Biochemist: The target is an HTH arsR-type domain-containing protein from a Thermoprotei archaeon.

Target sequence: MPEKILSVTEALRNPRRRLIVSYLIERLEVPFSKLARELNMSAGTLYNHLAILLRVGLINMYRKRGRVFVRINEELLINKRVNKCVSSV

Starting minibinder: QQQQKQRREEAVLLVLGAKTLAARARKASGKERRELKRQARAMMRQGIRAARTLSKAAGRELFNIRVEDFGNDDDDRELAEELKDVLLA

In silico complex, binder last:
């Protein structure tokens, strides 16, 4: 179990994971293979970074028509944050 | 220390949420674009407020996440300067 990276802040200390998150913010949903090509990462390297981002909740991964897709976790970043901002007194 | 970690985590999530809202605004138009930009600015101001309780080193880490992706709008530049002041002070 990778217990040494348990927070969003720790996950984002790595500049490659910051690059991944920045890319996904701009595109919503990206196939795994395209993400690997666009960021010039091997599939194994990308998978390891995505596993960390998934564990801390910054992204979601899912299968669609046999392909794996990656997207930013909008529930965490927008829905939860927007409701807090709007509903606060 | 634990409280500082939680505050840093909150500031990072707020900044990332604000960036995501800004990205959505860039793809929207009319009233929806204005609403998304307003929400993005409000969320960024909350992130700035949370960042004011961080140590200088922790603030600098948050700064690295935000600076390169902020827009050129006068309002966006003003928020970027506010965030820079908080993080670099």
């Amino acid at each position: 179990m990778p217990e040494k990276i348990l927070s969003v802040t720790e996950a984002l200390r790595n500049p490659r994971r910051r690059l991944i998150v920045s890319y996904l913010i701009e595109r919503l949903e990206v196939p795994f293979s395209k993400l690997a090509r666009e960021l010039n990462m091997s599939a194994g390297t990308l998978y390891n970074h995505l596993a960390i981002l998934l564990r801390v909740g910054l992204i979601n991964m899912y299968r669609k028509r046999g392909r794996v897709f990656v997207r930013i976790n909008e529930e965490l970043l927008i829905n939860k944050r927007v409701n807090k901002c709007v509903s606060s007194v | 220390q634990q409280q500082q970690k939680q505050r840093r985590e909150e500031a990072v999530l707020l900044v990332l949420g604000a960036k995501t809202l800004a990205a959505r605004a860039r793809k929207a138009s009319g009233k929806e674009r204005r609403e998304l930009k307003r929400q993005a600015r409000a969320m960024m101001r909350q992130g700035i407020r949370a960042a004011r309780t961080l140590s200088k080193a922790a603030g600098r880490e948050l700064f690295n996440i935000r600076v390169e992706d902020f827009g050129n709008d006068d309002d966006d530049r003003e928020l970027a300067e506010e965030l820079k002041d908080v993080l670099l002070a």

Structural biologist: All structures and binding outcomes here are predictions from modelled complexes, not measurements.

Biochemist: Is the first step, Met43Glu with Glu61Gln in the binder, worth pursuing for binding?

Structural biologist: Not for binding; the prediction is essentially unchanged, so the start remains the reference. Met43, in helix 2, rests against target Arg81 and Val82, whereas glutamate only grazes target Leu77. In helix 3, Gln61 gives up a marginal contact with target Thr9.

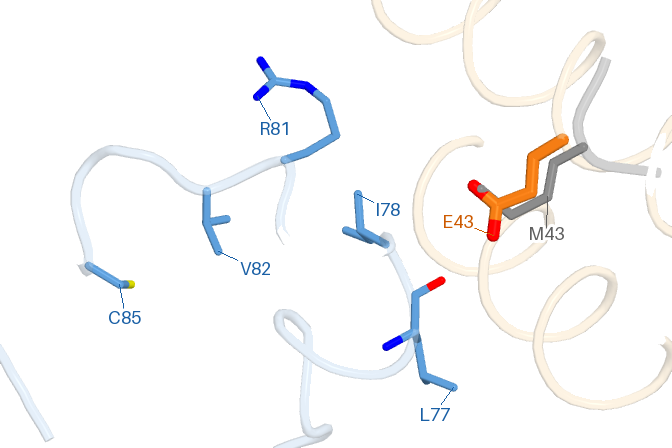
Met43Glu, with the old side chain gray, the new one orange, and target residues including Leu77, Arg81 and Val82 blue. Each close-up shows one of several predicted models, with close polar atoms joined by dashes; the description keeps to bonds found in a majority of the models.

Biochemist: Does the binder bind better with Val12Leu and Leu62Phe?

Structural biologist: No, it is predicted to bind about the same. In helix 1, the longer Leu12 firms up faint contacts with target Val8 and Thr9, while Phe62 reaches from helix 3 to the target's own Leu12. The reference stays.

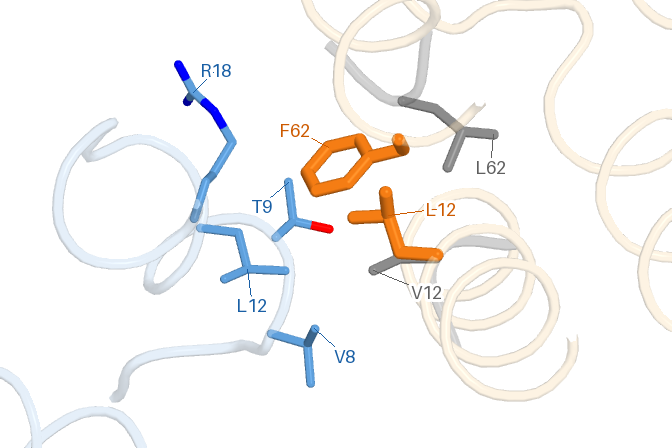
Val12Leu and Leu62Phe with target Val8, Thr9, Leu12 and Arg18.

Biochemist: Briefly: Val12Leu with Arg66His, and binding?

Structural biologist: Predicted binding improves, and this becomes the reference. Binder Leu12 settles against target Val8, Thr9 and Leu12, which valine only brushes, and binder Ile65 gains contacts with target Thr9 and Arg18. Loop position 66 has no stable contact either way. Fuller packing may help, but neither substitution is tested alone.

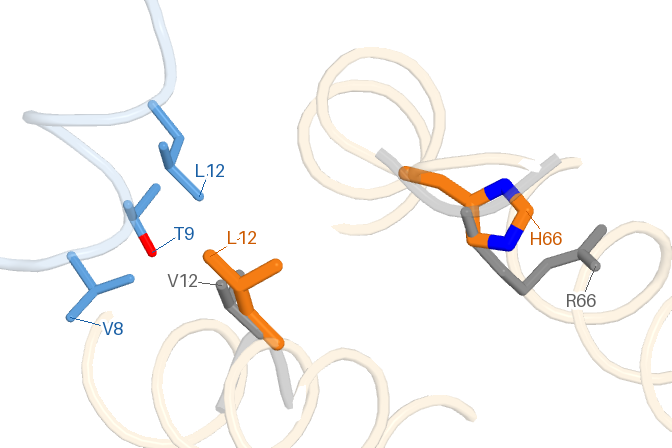
Val12Leu and Arg66His with target Val8, Thr9 and Leu12.

Biochemist: Are Arg33Ser and Ile65Thr harmful or helpful to the complex?

Structural biologist: Neither; the pair is modelled as roughly neutral and isn't kept. Position 33, in helix 2, lies off the interface. Ile65, in helix 3, touches target Thr9, Leu12 and Arg18, and the smaller threonine retains only Arg18.

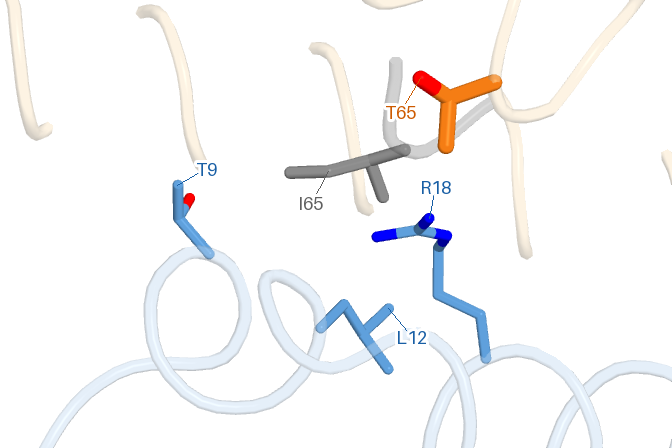
Ile65Thr with target Thr9, Leu12 and Arg18.

Biochemist: Do Ala42Met and Glu61Met make this a better binder?

Structural biologist: No, a worse one, by prediction. Met42 adds a contact from helix 2 to target Cys85, and Met61 meets target Leu12. However, the reference's Glu61 touches target Thr9 and forms a salt bridge with target Arg13, and the new packing may not repay that loss.

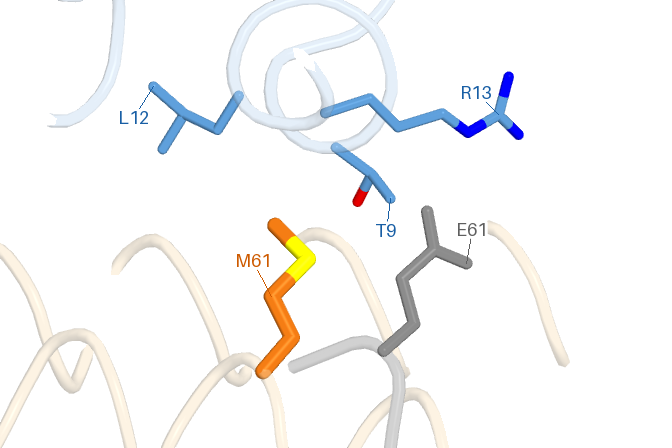
Glu61Met with target Thr9, Leu12 and Arg13, the old binder overlaid on the new pose.

Biochemist: Do Leu16His and Leu21Val reduce binding?

Structural biologist: Yes, predicted binding falls sharply. In the reference, these helix 1 leucines cover target Leu77 and Ile78, respectively. Polar histidine and shorter valine probably suit that hydrophobic patch poorly, though the variant cannot be placed reliably.

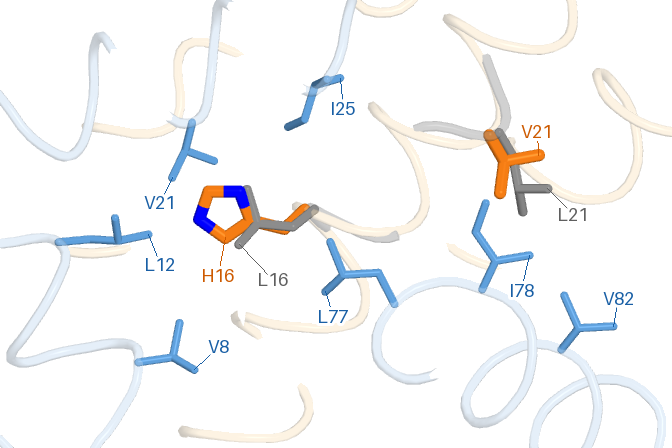
Leu16His and Leu21Val overlaid on the reference pose, with target residues including Leu77 and Ile78.

Biochemist: Is the variant with Leu12Phe and Arg24Trp worth pursuing?

Structural biologist: No, it is predicted to bind far worse. Arg24, in helix 1, forms a salt bridge with target Glu74 and hydrogen bonds to the backbone of target Ile25 and Arg27. Tryptophan offers only packing, against target Leu28, Glu74 and Ile78. Phe12 also loses target Thr9, so either substitution could contribute.

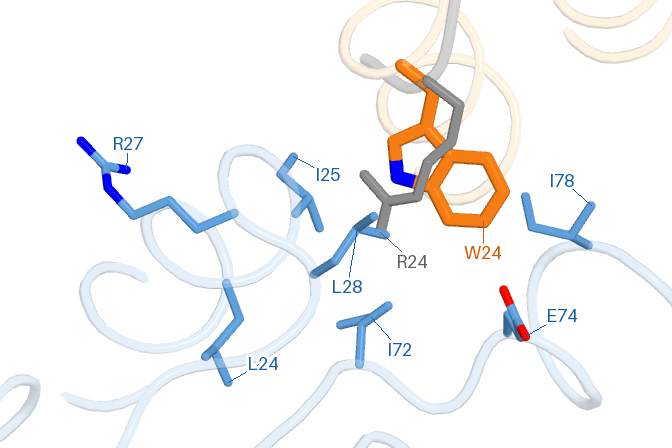
Arg24Trp with target residues including Ile25, Arg27, Leu28 and Glu74.

Biochemist: Does the binder bind better with Leu14Val and Val67Ile?

Structural biologist: Yes, better in the prediction, and both pass into the new reference. Shortening helix 1 residue 14 loosens its contact with target Arg81, and loop residue 67 loses a faint touch on target Ser22. These contacts don't explain the gain.

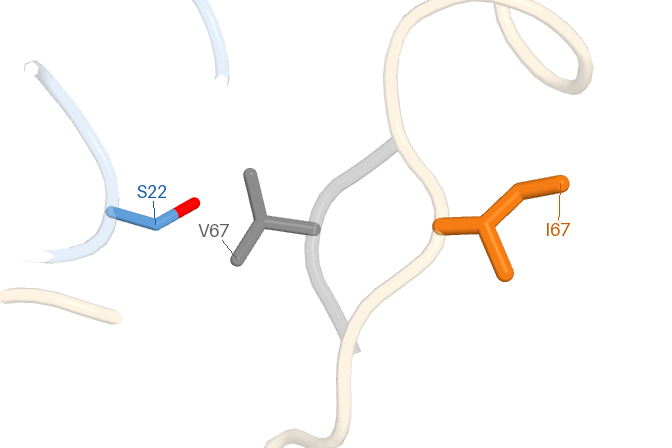
Val67Ile with target Ser22.

Biochemist: Briefly: Glu9Gly with Leu12Arg, and binding?

Structural biologist: Predicted binding is badly impaired, and the pose shifts. Glu9, in helix 1, hydrogen bonds to the backbone of target Val8 and Thr9 and to that threonine's side chain; glycine loses these bonds. Arg12 replaces hydrophobic packing with a positive charge near target Arg18, which probably repels it.

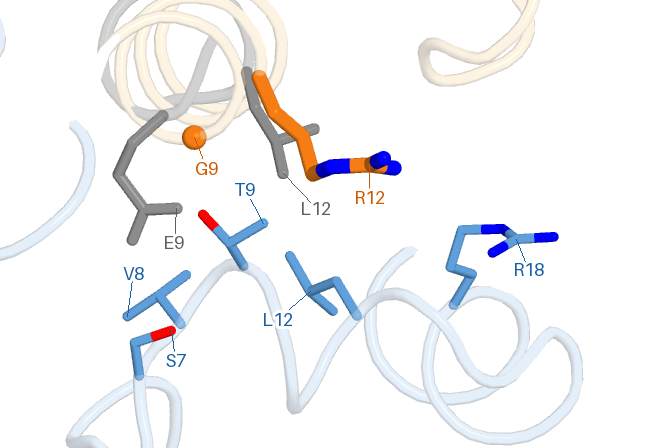
Glu9Gly and Leu12Arg with target Ser7, Val8, Thr9, Leu12 and Arg18.

Biochemist: Are Ala42Lys and Asn72Phe harmful or helpful?

Structural biologist: Harmful, by prediction. Neither position 42 nor loop position 72 holds a lasting target contact before or after, so the cause is unclear.

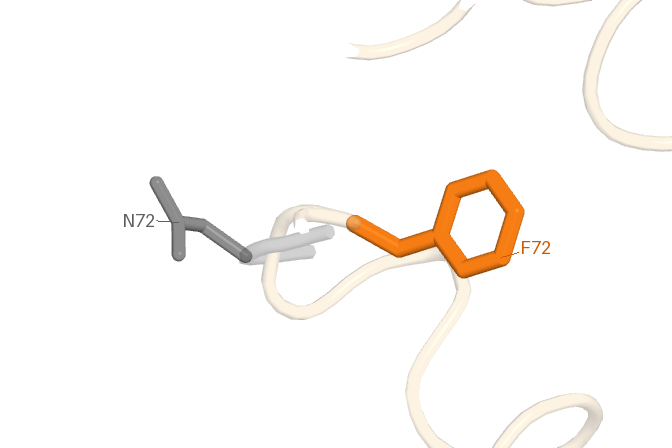
Asn72Phe, the old binder overlaid on the new pose, with no target residue close enough to draw.

Biochemist: Do Arg24Glu and Ile65Ser make this a better binder?

Structural biologist: No, the prediction is a much worse one, with no dependable placement on the target. Glutamate would put a negative charge beside target Glu74, Arg24's partner. Serine would probably give up much of Ile65's packing against target Thr9, Leu12 and Arg13.

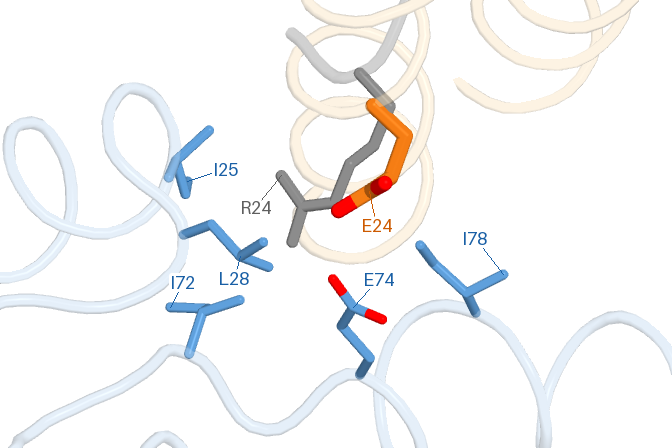
Arg24Glu overlaid on the reference pose, with target residues including Ile25, Leu28 and Glu74.

Biochemist: Do Ile65Thr and Lys84Arg reduce binding?

Structural biologist: Yes, they reduce predicted binding. Thr65 exchanges target Thr9, Leu12 and Arg13 for Arg18, while binder position 84, in helix 4, stays off the interface. The earlier step with Ile65Thr is neutral, so the different reference or the accompanying substitution may matter.

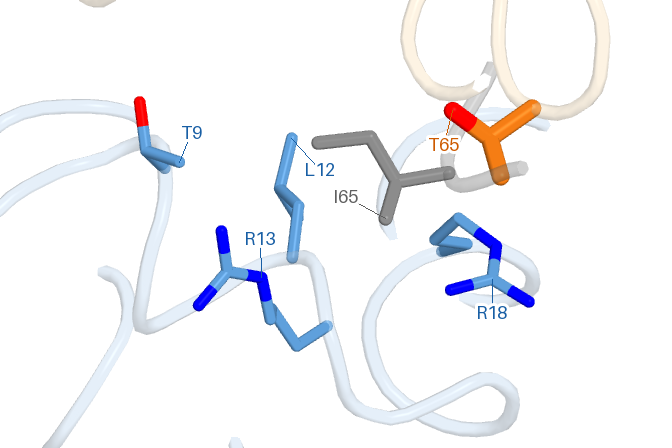
Ile65Thr with target Thr9, Leu12, Arg13 and Arg18.

Biochemist: Is the variant with Leu16Asn and Glu61Ile worth pursuing?

Structural biologist: No, it is expected to bind far worse, and its position on the target is uncertain. Asparagine would bring a polar group to target Leu77, and isoleucine cannot keep the salt bridge to target Arg13. Either could be costly.

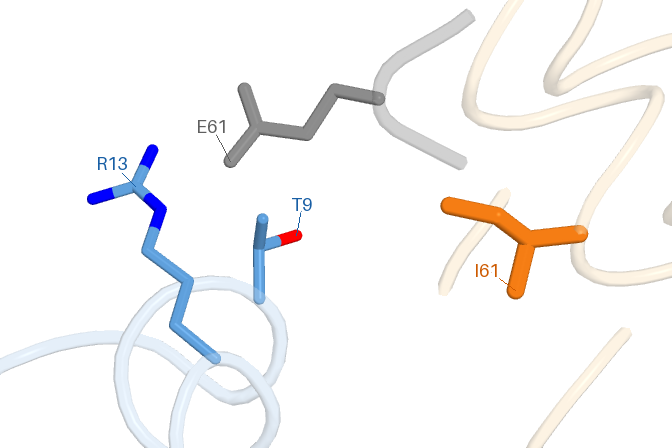
Glu61Ile overlaid on the reference pose, with target Thr9 and Arg13.

Biochemist: Does the binder bind better with Gln46Glu and Glu61Leu?

Structural biologist: No, much worse, as modelled. Position 46, in helix 2, loses a light touch on target Cys85. Leu61 loses the bridge to target Arg13, and nearby binder Ile65 leaves target Thr9 and Leu12, suggesting that helix 3 sits less securely.

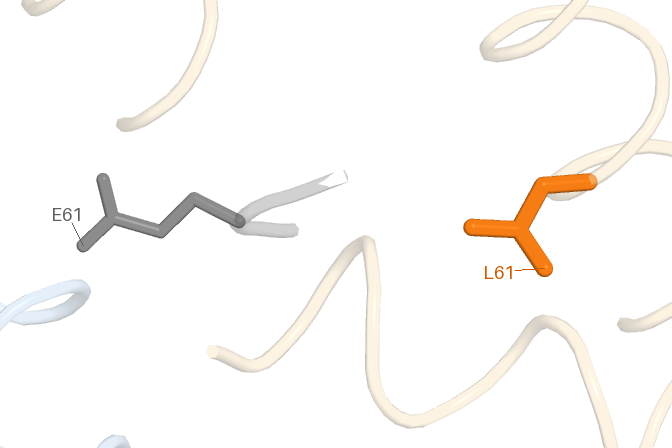
Glu61Leu, the old binder overlaid on the new pose, with no target residue near enough to show.

Biochemist: Briefly: Ala23Leu with Glu68Tyr, and binding?

Structural biologist: Computed binding suffers greatly, and no trustworthy arrangement emerges. In the reference, helix 1's Ala23 sits against target Ile25 and Glu26, where leucine may be too bulky. Tyrosine may also disrupt the hydrogen bond from loop residue Glu68 to target Ser22.

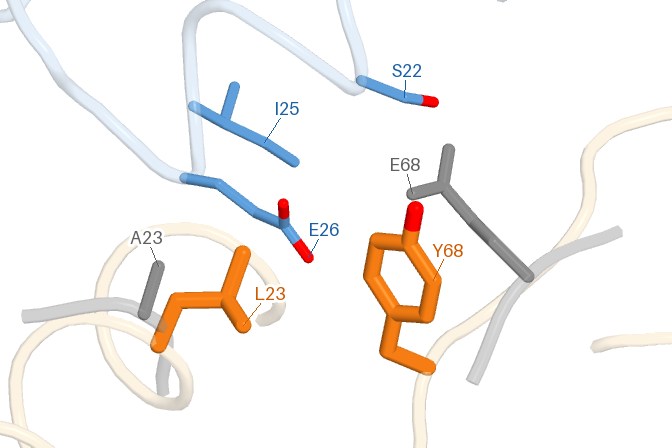
Ala23Leu and Glu68Tyr with target Ser22, Ile25 and Glu26.

Biochemist: Are Ala23Ser and Glu61Asp harmful or helpful?

Structural biologist: Very harmful, in the prediction. Ser23 gains hydrogen bonds to target Glu26 and the backbone of target Ile25, but Asp61 loses target Arg13. Aspartate keeps the charge yet is one carbon shorter, so reach may matter, although the serine could share the blame.

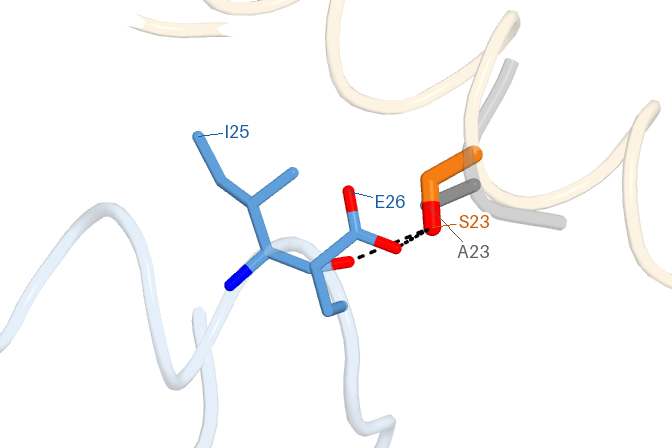
Ala23Ser with target Ile25 and Glu26.

Biochemist: Do Glu9Ile and Glu10Arg make this a better binder?

Structural biologist: No, a far worse one is predicted, without a reliable binding mode. Isoleucine's side chain cannot make Glu9's hydrogen bonds to target Val8 and Thr9. Next along helix 1, Arg10 reverses the charge that pairs with target Arg81, plausibly turning attraction into repulsion.

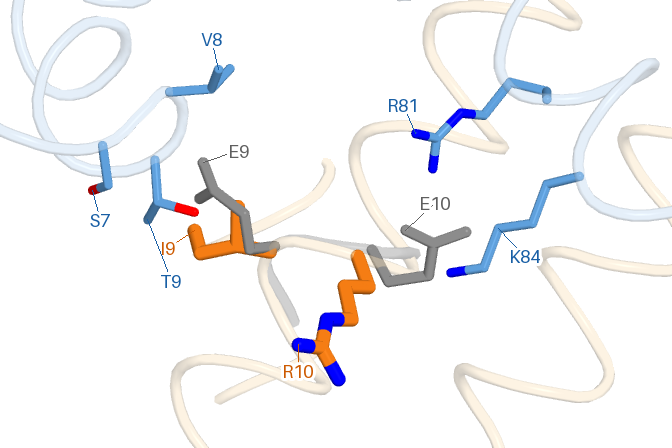
Glu9Ile and Glu10Arg overlaid on the reference pose, with target Ser7, Val8, Thr9, Arg81 and Lys84.

Biochemist: Which design is best overall?

Structural biologist: The one carrying Val12Leu, Leu14Val, Arg66His and Val67Ile. It is predicted to bind far better than the start, with a confidently modelled interface.

Its sequence: QQQQKQRREEALLVVLGAKTLAARARKASGKERRELKRQARAMMRQGIRAARTLSKAAGRELFNIHIEDFGNDDDDRELAEELKDVLLA

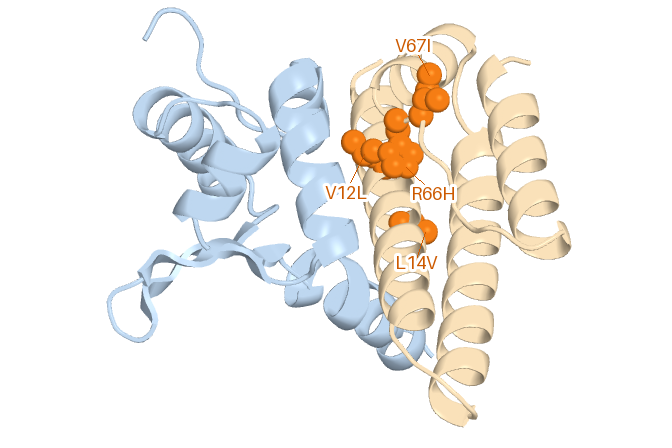
The whole final complex, with the target pale blue, the binder pale orange, and side chains that differ from the start as orange spheres.

Biochemist: What does this target want from a binder?

Structural biologist: The substitutions come in pairs, so individual preferences are inferences. Binder helix 1 carries most of the interface. There the predictions favor leucines at 12, 16 and 21 against target Val8, Leu12, Leu77 and Ile78, and a small alanine at 23. Around that packing they favor polar anchors: Glu9 for the backbone of target Val8 and Thr9, Glu10 for target Arg81, and Arg24 for target Glu74.

On helix 3 they favor Glu61, long enough to reach target Arg13, though its replacement is tolerated in the starting design, which lacks that bridge. The case for Ile65 is weaker. They disfavor reversing or removing the anchoring charges, polar residues at 16, and arginine or perhaps an aromatic ring at 12. Extra contacts alone do not ensure better predicted binding.